Client: A tryptophan lies among the helices at the site I want a nanobody to cover. My target is a DUF4254 domain-containing protein from Rhodoferax sp., possibly one domain of it.

Target sequence: MQATADDISAFEAAKDCLAYWIDIHNGMIADECGAPMPDIDLLASLRSERSKLARLRAALHISDSAEIARVLGEYGEMLSVWRDQHHPLAA

Starting nanobody: QVQLQESGGGLVQAGGSLRLSCAAAGRSVSDLDMGWFRQAPGKEREFVGTMTGDTGSTYYADSVKGRFIISRDNAKNTVYLQMNSLKPEDTAVYYCAAGLTVFRSGALILYWGQGTQVTVSS

In silico complex, binder last:
């Protein structure tokens, strides 16, 4: 099966978006592990979500255009919201 | 884009019960953590509890554990907070929150509701 350049670009963008979320979780897990009194329930939740993201990224297939579009739409929008909350534009 | 709207707040006597609702619009939130925070006048916002998206596991602040119950109706895209054995110290504005991970640190909370007032009289 042959993919178009647009299909390849969308596939890579979806994988990159999920990788970005995984990196955010890695940072939060590290911060909580370094806290004086780590919240064990929070760590379990962060690790569970990171695992879900990793599985989704690994299972993503270039031929599944509907799933690629869903990932870009949902996780891309959530990433935009997160960035706006944590990295507001200097103005 | 997700919009959250709380309802069900009001005045209740100590020992009473109240059920809050948080309706989500914009997309299904069945895969998101959904939770509740509260803020009393002059105090910092406090974590109340959360329900994880896929598994439905619940976690509560010690101050409400055993008295408050989170539930979810995915068909209505709504999360609930059943508050029992209410105390005057439960008086606060209650906020619904949604995100990838919703916990006391505010972890990965992406969406907030406008809040609903709960007042518990002695």
């Amino acid at each position: 099966m042959q993919a178009t350049a647009d299909d390849i670009s969308a596939f890579e963008a979806a994988k990159d978006c999920l990788a970005y979320w995984i990196d955010i979780h890695n940072g939060m897990i590290a911060d909580e592990c370094g806290a004086p009194m780590p919240d064990i329930d929070l760590l379990a939740s962060l690790r569970s979500e990171r695992s879900k993201l990793a599985r989704l990224r690994a299972a993503l297939h270039i031929s599944d255009s509907a799933e690629i579009a869903r990932v870009l739409g949902e996780y891309g929008e959530m990433l935009s919201v997160w960035r706006d909350q944590h990295h507001p534009l200097a103005a | 884009q997700v919009q959250l709207q709380e309802s069900g707040g009001g005045l209740v006597q100590a020992g009473g019960s109240l059920r809050l609702s948080c309706a989500a619009a914009g997309r299904s939130v069945s895969d998101l953590d959904m939770g509740w925070f509260r803020q009393a006048p002059g105090k910092e916002r406090e974590f109340v509890g959360t329900m994880t998206g896929d598994t439905g596991s619940t976690y509560y602040a010690d101050s409400v554990k055993g008295r408050f119950i989170i539930s979810r109706d995915n068909a209505k895209n709504t999360v609930y907070l059943q508050m029992n054995s209410l105390k005057p110290e439960d008086t606060a504005v209650y906020y619904c929150a949604a995100g990838l991970t919703v916990f006391r640190s505010g972890a990965l909370i992406l969406y907030w509701g406008q809040g609903t007032q709960v007042t518990v009289s002695s």

Consultant: That is the target's Trp21. We number sequentially along each chain, without an antibody numbering scheme. Every structure and outcome here is predicted, and none is measured. Each trial is compared with the reference, meaning the best design so far.

Client: Are the replacements D54S, L100F and Y111L together predicted to strengthen or weaken binding?

Consultant: To weaken it greatly. In the reference, CDR2's Asp54 forms a salt bridge with target Lys52. In CDR3, Leu100 rests against target Trp21, Glu49 and Met78, and Tyr111 against Val81. The variant cannot be placed reliably, so its contacts are unknown. The lost charge, the bulkier ring at 100 or the lost ring at 111 could each be responsible.

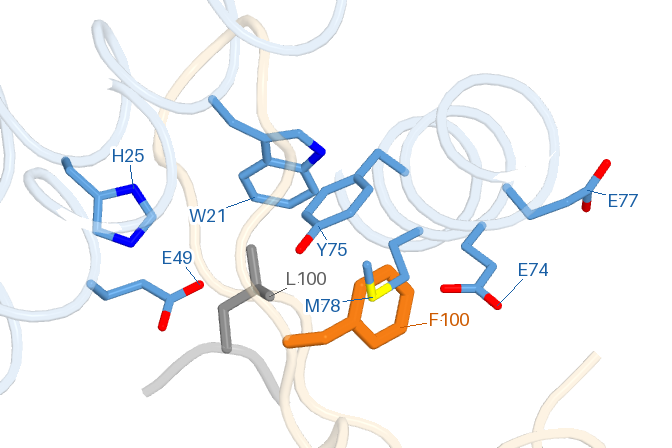
L100F laid onto the earlier design's pose near target Trp21, Glu49 and Met78, with the old side chain gray, the new one orange and target residues blue. These views use one predicted model apiece and draw its polar contacts as dashes; only those that persist from model to model count as bonds in the text.

Client: Does the variant with D33S, T52R and L110I bind less well than the reference?

Consultant: No, it is predicted to bind better, and it becomes the reference. CDR2's Thr52 has no lasting contact, whereas Arg52 reaches target Ser48 with a hydrogen bond and Glu49 with a salt bridge. CDR3's Ile110 keeps the leucine's contacts with target Met78 and Trp82 and its backbone hydrogen bond to Gln85, but trades Trp21 for Val81. In CDR1, Ser33 gives up the aspartate's faint touch on target Ser45. Binder Tyr59 and Tyr111 also gain hydrogen bonds to target Asp41 and Glu77, respectively. Adding positive charge and removing negative charge may suit this acidic surface, though no replacement is isolated.

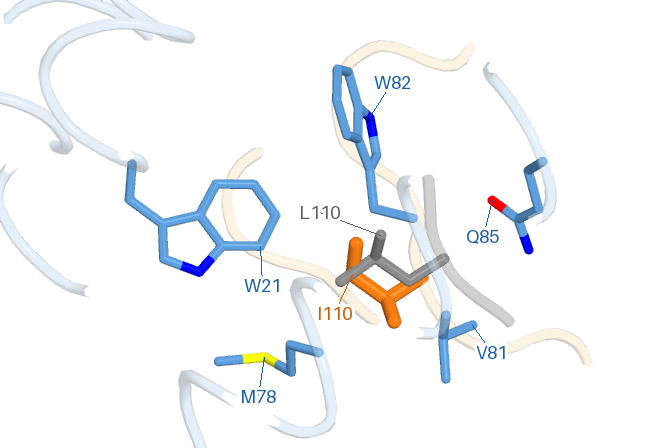
L110I with target Trp21, Met78, Val81, Trp82 and Gln85.

Client: What happens when the binder carries R52Y, F103Y and I109S?

Consultant: Binding probably deteriorates, so the reference stays. Tyr52 leans on target Ser45 but loses the arginine's bonds to Ser48 and Glu49. In CDR3, Phe103 lies against target Asp41 and Leu42, while Tyr103 keeps only Leu42. Binder position 109 just grazes Gln85 either way. The salt bridge from CDR1's Arg27 to target Glu74 also goes, so weaker charge pairing is a plausible cause.

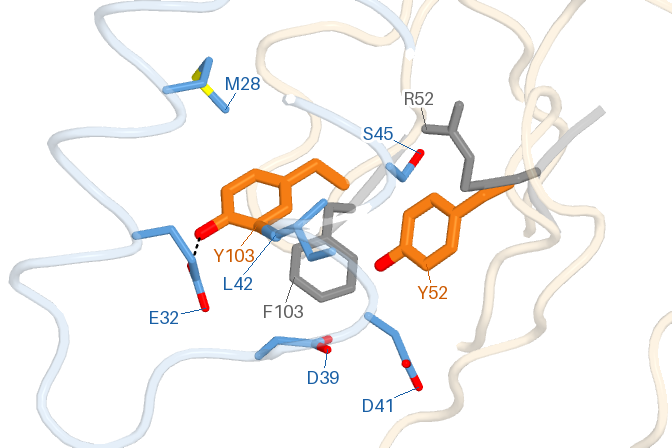
F103Y and R52Y, with the old binder laid onto the new pose, near target Asp41, Leu42 and Ser45.

Client: I'm worried Y111A might wreck binding. Should I be?

Consultant: Yes, binding is predicted to worsen sharply. The binder's Tyr111 covers target Glu77 and Met78 and hydrogen bonds to Glu77. With alanine, no dependable arrangement emerges. This replacement stands alone, so the tyrosine evidently matters, presumably because a methyl group cannot cover the same stretch of helix.

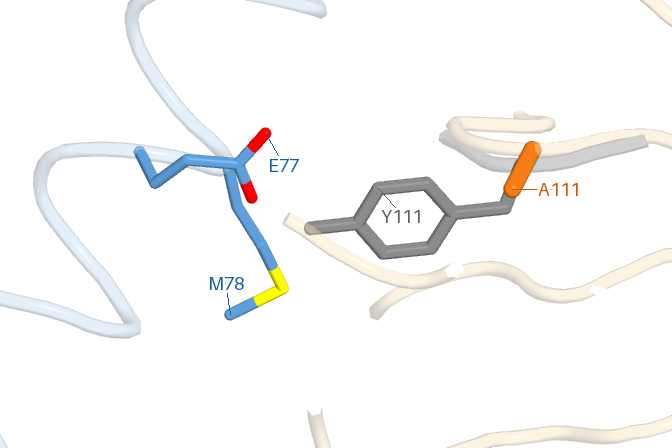
Y111A laid onto the earlier design's pose beside target Glu77 and Met78.

Client: Should R27Y, S105G and L108I together strengthen or weaken binding?

Consultant: They are predicted to weaken it severely, leaving the binder's position uncertain. Tyrosine cannot reproduce Arg27's salt bridge to target Glu74. In CDR3, Ser105 only brushes target Leu42, while Leu108 sits against His25 and Met28. Glycine could loosen that loop and isoleucine's branching could alter its fit, but these effects cannot be separated.

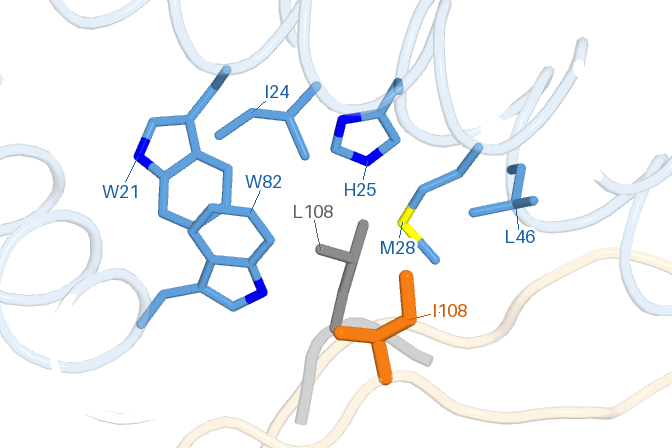
L108I laid onto the earlier design's pose near target His25, Met28 and Trp82.

Client: Does the F103V variant bind less well than the reference?

Consultant: No, it is modelled as binding better and is carried forward. The phenylalanine lies against target Asp41 and Leu42, whereas valine lightly touches Met28, Leu42 and Leu46, all hydrophobic. Nearby, binder Thr101 gains a hydrogen bond to target His25 and contact with Ser45, and Leu100 reaches Tyr75, although Tyr59 loses its hydrogen bond to Asp41. I infer that the smaller side chain lets CDR3 settle more snugly.

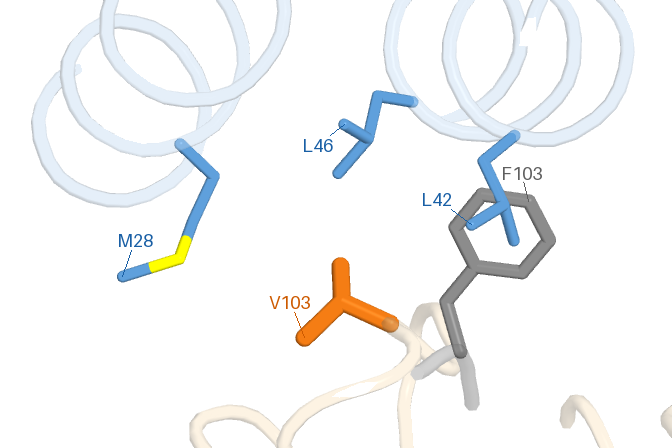
F103V, with the old binder laid onto the new pose, beside target Met28, Leu42 and Leu46.

Client: What happens with R52Y, D54Y, V103I and R104K?

Consultant: Binding probably deteriorates a great deal. The new tyrosines spread over the target around Ser45, and Ile103 contacts Leu42. However, the salt bridges from binder positions 52, 54 and 104 to target Glu49, Lys52 and Asp39, respectively, disappear, as does Thr101's hydrogen bond to His25. The added aromatic contact apparently fails to compensate.

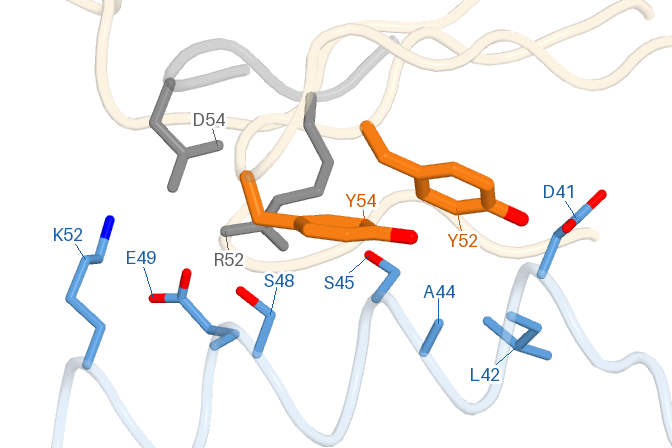
R52Y and D54Y near target Ser45, Ser48, Glu49 and Lys52.

Client: Should I worry about Y59L, I110W and Y111R?

Consultant: Yes, predicted binding is far worse, with no trustworthy placement. In the reference, CDR2's Tyr59 touches target Asp41, Ile110 nestles among Trp21, Met78, Val81 and Trp82, and Tyr111 covers Met78 and Val81. Tryptophan may be too large for that hydrophobic patch, and arginine would bring a charge to it.

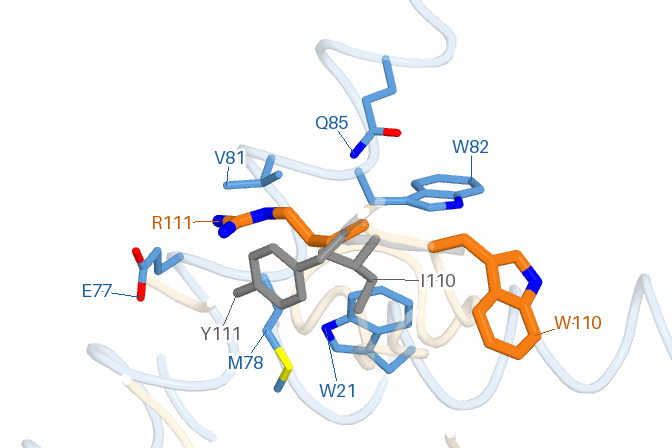
I110W and Y111R laid onto the earlier design's pose near target Trp21, Met78, Val81 and Trp82.

Client: Is G106P predicted to strengthen or weaken binding?

Consultant: To weaken it greatly. CDR3's Gly106 hardly reaches target His86, and proline actually gains a backbone hydrogen bond there. But binder Leu100 loses target His25 and Tyr75, and Arg27 loses its salt bridge to Glu74. Proline restricts the backbone, so it may force a loop shape that fits less well elsewhere.

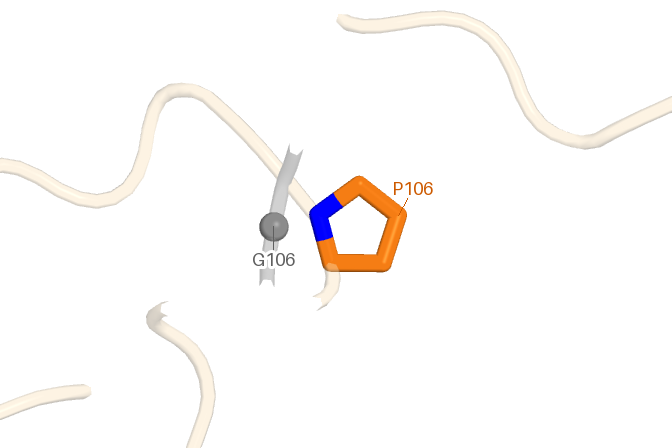
G106P, with no target residue close enough to be drawn.

Client: Does a variant with Y59R, L100A, V102I and Y111H bind less well?

Consultant: Yes, far less well in the prediction, which finds no convincing arrangement. Binder Leu100 contacts target Trp21, His25, Glu49, Tyr75 and Met78, a space alanine could hardly fill. Histidine also shrinks the ring that covers target Met78 and Val81. Those changes seem likelier causes than altering binder Tyr59 beside Asp41, or Val102, which only skims Leu42.

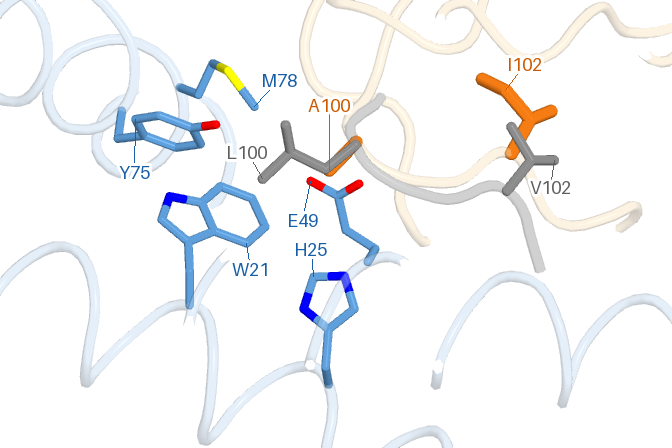
L100A and V102I with target Trp21, His25, Glu49, Tyr75 and Met78.

Client: What happens when the binder carries L32F, S105T and G106P?

Consultant: Binding probably falls steeply. The replaced residues' own contacts explain little: CDR1 position 32 still grazes target Met78, 105 stays clear of the target, and 106 grazes His86. Binder Leu100 and Thr101 both lose their hold on target His25. That resembles the result with proline alone, making it the leading suspect.

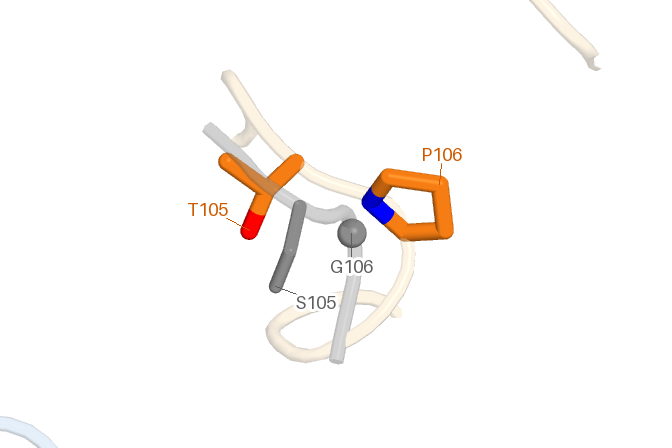
G106P and S105T, with no target residue near enough to be drawn.

Client: I'm worried L32F, Y59R, R104K and L108G might wreck binding. Should I be?

Consultant: No, they should enhance it, and this design becomes the reference. Arg59 exchanges the tyrosine's contact with target Asp41 for a salt bridge to Asp39, taking over from binder position 104, where lysine makes no lasting contact. Phe32 skims target Met78, as leucine does. Gly108 gives up most of the leucine's contact with target Met28 and Trp82. The contacts do not clearly explain the gain. Arginine may be better placed at 59, or glycine may ease the loop's fit.

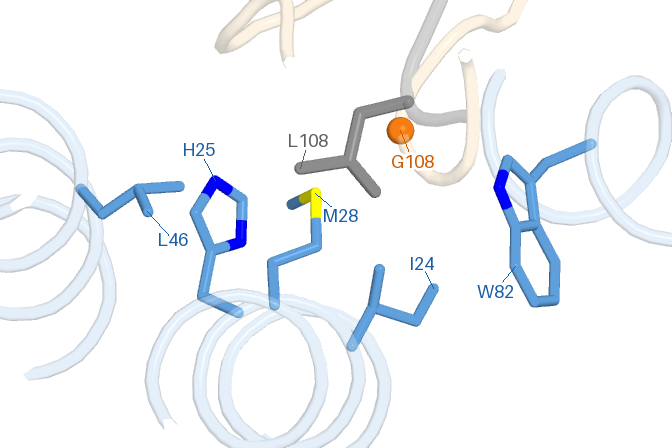
L108G near target His25, Met28 and Trp82.

Client: Are R27D, R59W, L100N and Y111K predicted to strengthen or weaken binding?

Consultant: To weaken it drastically, and the binder has no reliable position. Tryptophan cannot keep Arg59's salt bridge to target Asp39, and Asp27 puts a negative charge where arginine brushes Glu74. Asparagine and lysine also bring polar groups to binder positions that cover target Met78. Any of these could hurt.

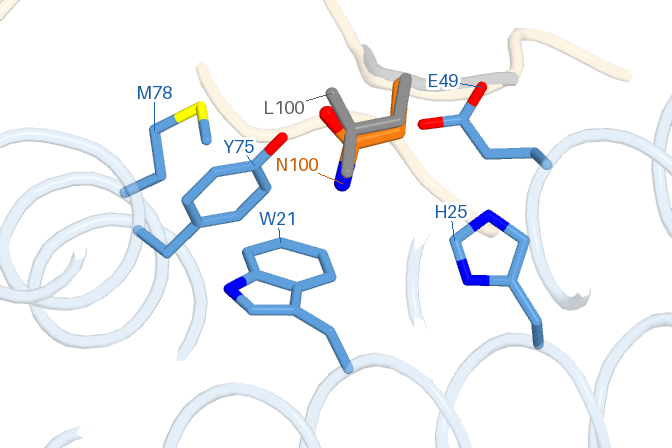
L100N laid onto the earlier design's pose near target Trp21, His25, Glu49 and Met78.

Client: Does the variant with L100E, G108S and I109V bind less well?

Consultant: Yes, it is expected to bind much less well, and its contacts cannot be assigned. Binder positions 108 and 109 have only slight contact around target Trp82. Glutamate at 100 looks more damaging, since it would place a negative charge between target Trp21 and Met78 and next to Glu49.

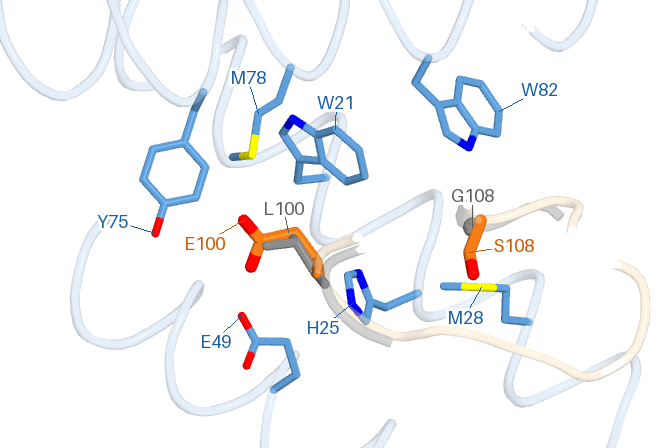
L100E and G108S with target Trp21, Met28, Glu49, Met78 and Trp82.

Client: What happens with R27S, L100K, V103L and I110N?

Consultant: Binding probably deteriorates badly, again without a credible placement. Binder Arg27 has little contact to lose, but Val103 now fits against target Met28, Leu42 and Leu46, where leucine may crowd it. Lys100 and Asn110 both replace hydrophobic side chains facing target Trp21 and Met78. Any attraction between lysine and target Glu49 does not rescue this combination.

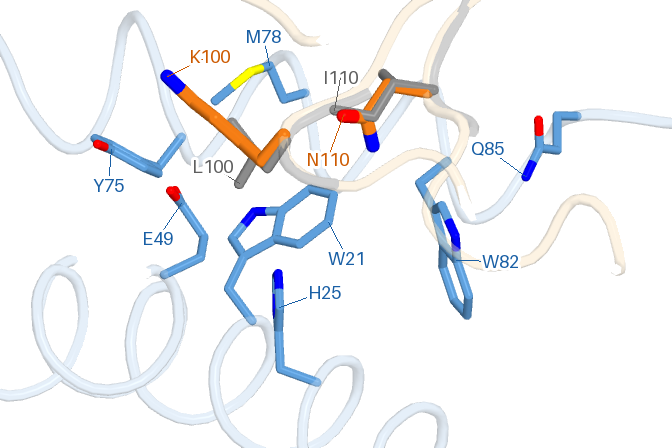
L100K and I110N laid onto the earlier design's pose near target Trp21, Glu49, Met78 and Trp82.

Client: Should I worry about I110D?

Consultant: Yes, binding is predicted to worsen greatly. The binder's Ile110 sits against target Trp21, Met78 and Val81, and aspartate alone is enough to leave the complex unresolved. Burying a carboxylate there would probably strip away its water without supplying a charged partner.

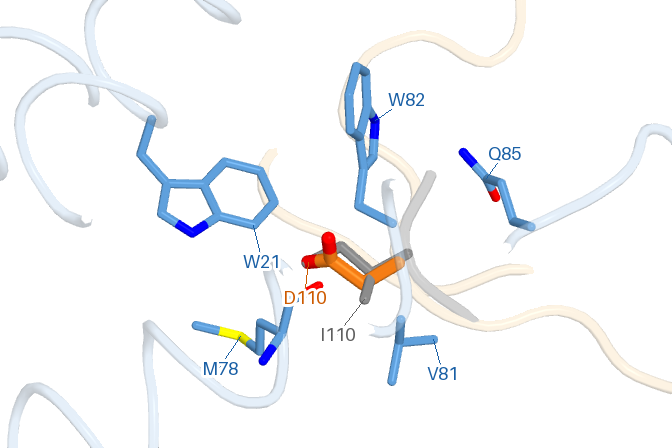
I110D laid onto the earlier design's pose near target Trp21, Met78 and Val81.

Client: Are R27N, R52N, V103D and G108F predicted to strengthen or weaken binding?

Consultant: To weaken it greatly, and the binder shifts. Asp103 keeps only a trace of contact with target Leu42, losing Met28 and Leu46. Asn27 and Phe108 make no lasting contact, while position 52 grazes target Ser45 before and after. Binder Thr101 loses its bond to His25, and Ala107 leaves Met28. A charge facing hydrophobic residues is a plausible cause, as is the added bulk at 108.

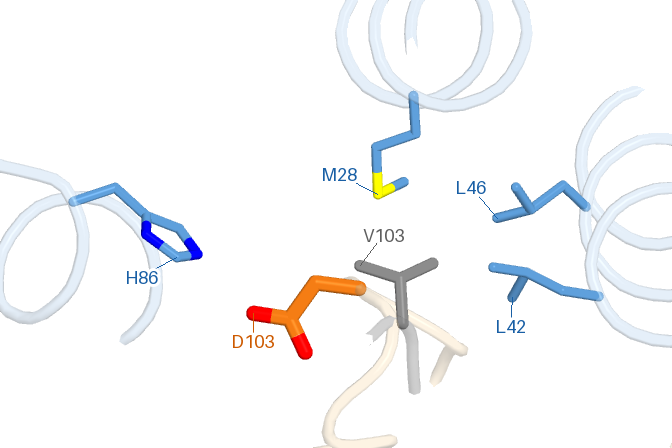
V103D with target Met28, Leu42, Leu46 and His86.

Client: Which design comes out best overall?

Consultant: The one carrying L32F, D33S, T52R, Y59R, F103V, R104K, L108G and L110I. It is predicted to bind far better than the start, with a confidently modelled interface.

Final sequence: QVQLQESGGGLVQAGGSLRLSCAAAGRSVSDFSMGWFRQAPGKEREFVGTMRGDTGSTRYADSVKGRFIISRDNAKNTVYLQMNSLKPEDTAVYYCAAGLTVVKSGAGIIYWGQGTQVTVSS

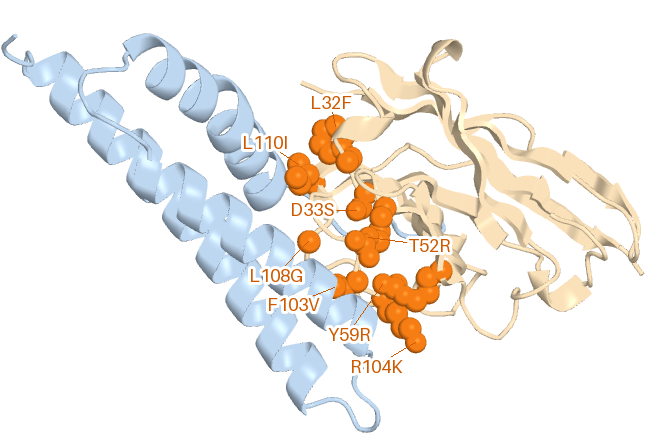
The final complex, with the target pale blue, the binder pale orange and the side chains that differ from the start as orange spheres.

Client: So what does this target want from a binder?

Consultant: The predictions favor a largely hydrophobic CDR3. Keep leucine at 100 against target Trp21, His25, Glu49 and Met78, an aliphatic residue such as isoleucine at 110 against Trp21, Met78 and Val81, and tyrosine at 111 over Met78 and Val81. A compact valine suits 103, facing target Met28, Leu42 and Leu46.

Polar contacts surround that core. Binder Thr101 hydrogen bonds to target His25, Ala107's backbone to Trp82, and framework Gln1 and Trp112 to Glu77 and Gln85, respectively. Arg59 pairs with target Asp39. Arg52's earlier salt bridge is absent from the final design, so it appears dispensable.

The clearest things to avoid are alanine at 111, aspartate at 110 and proline at 106, each predicted to be very harmful on its own. The predictions also disfavor replacing Leu100 or putting a charge at 103, though those changes only appear alongside others.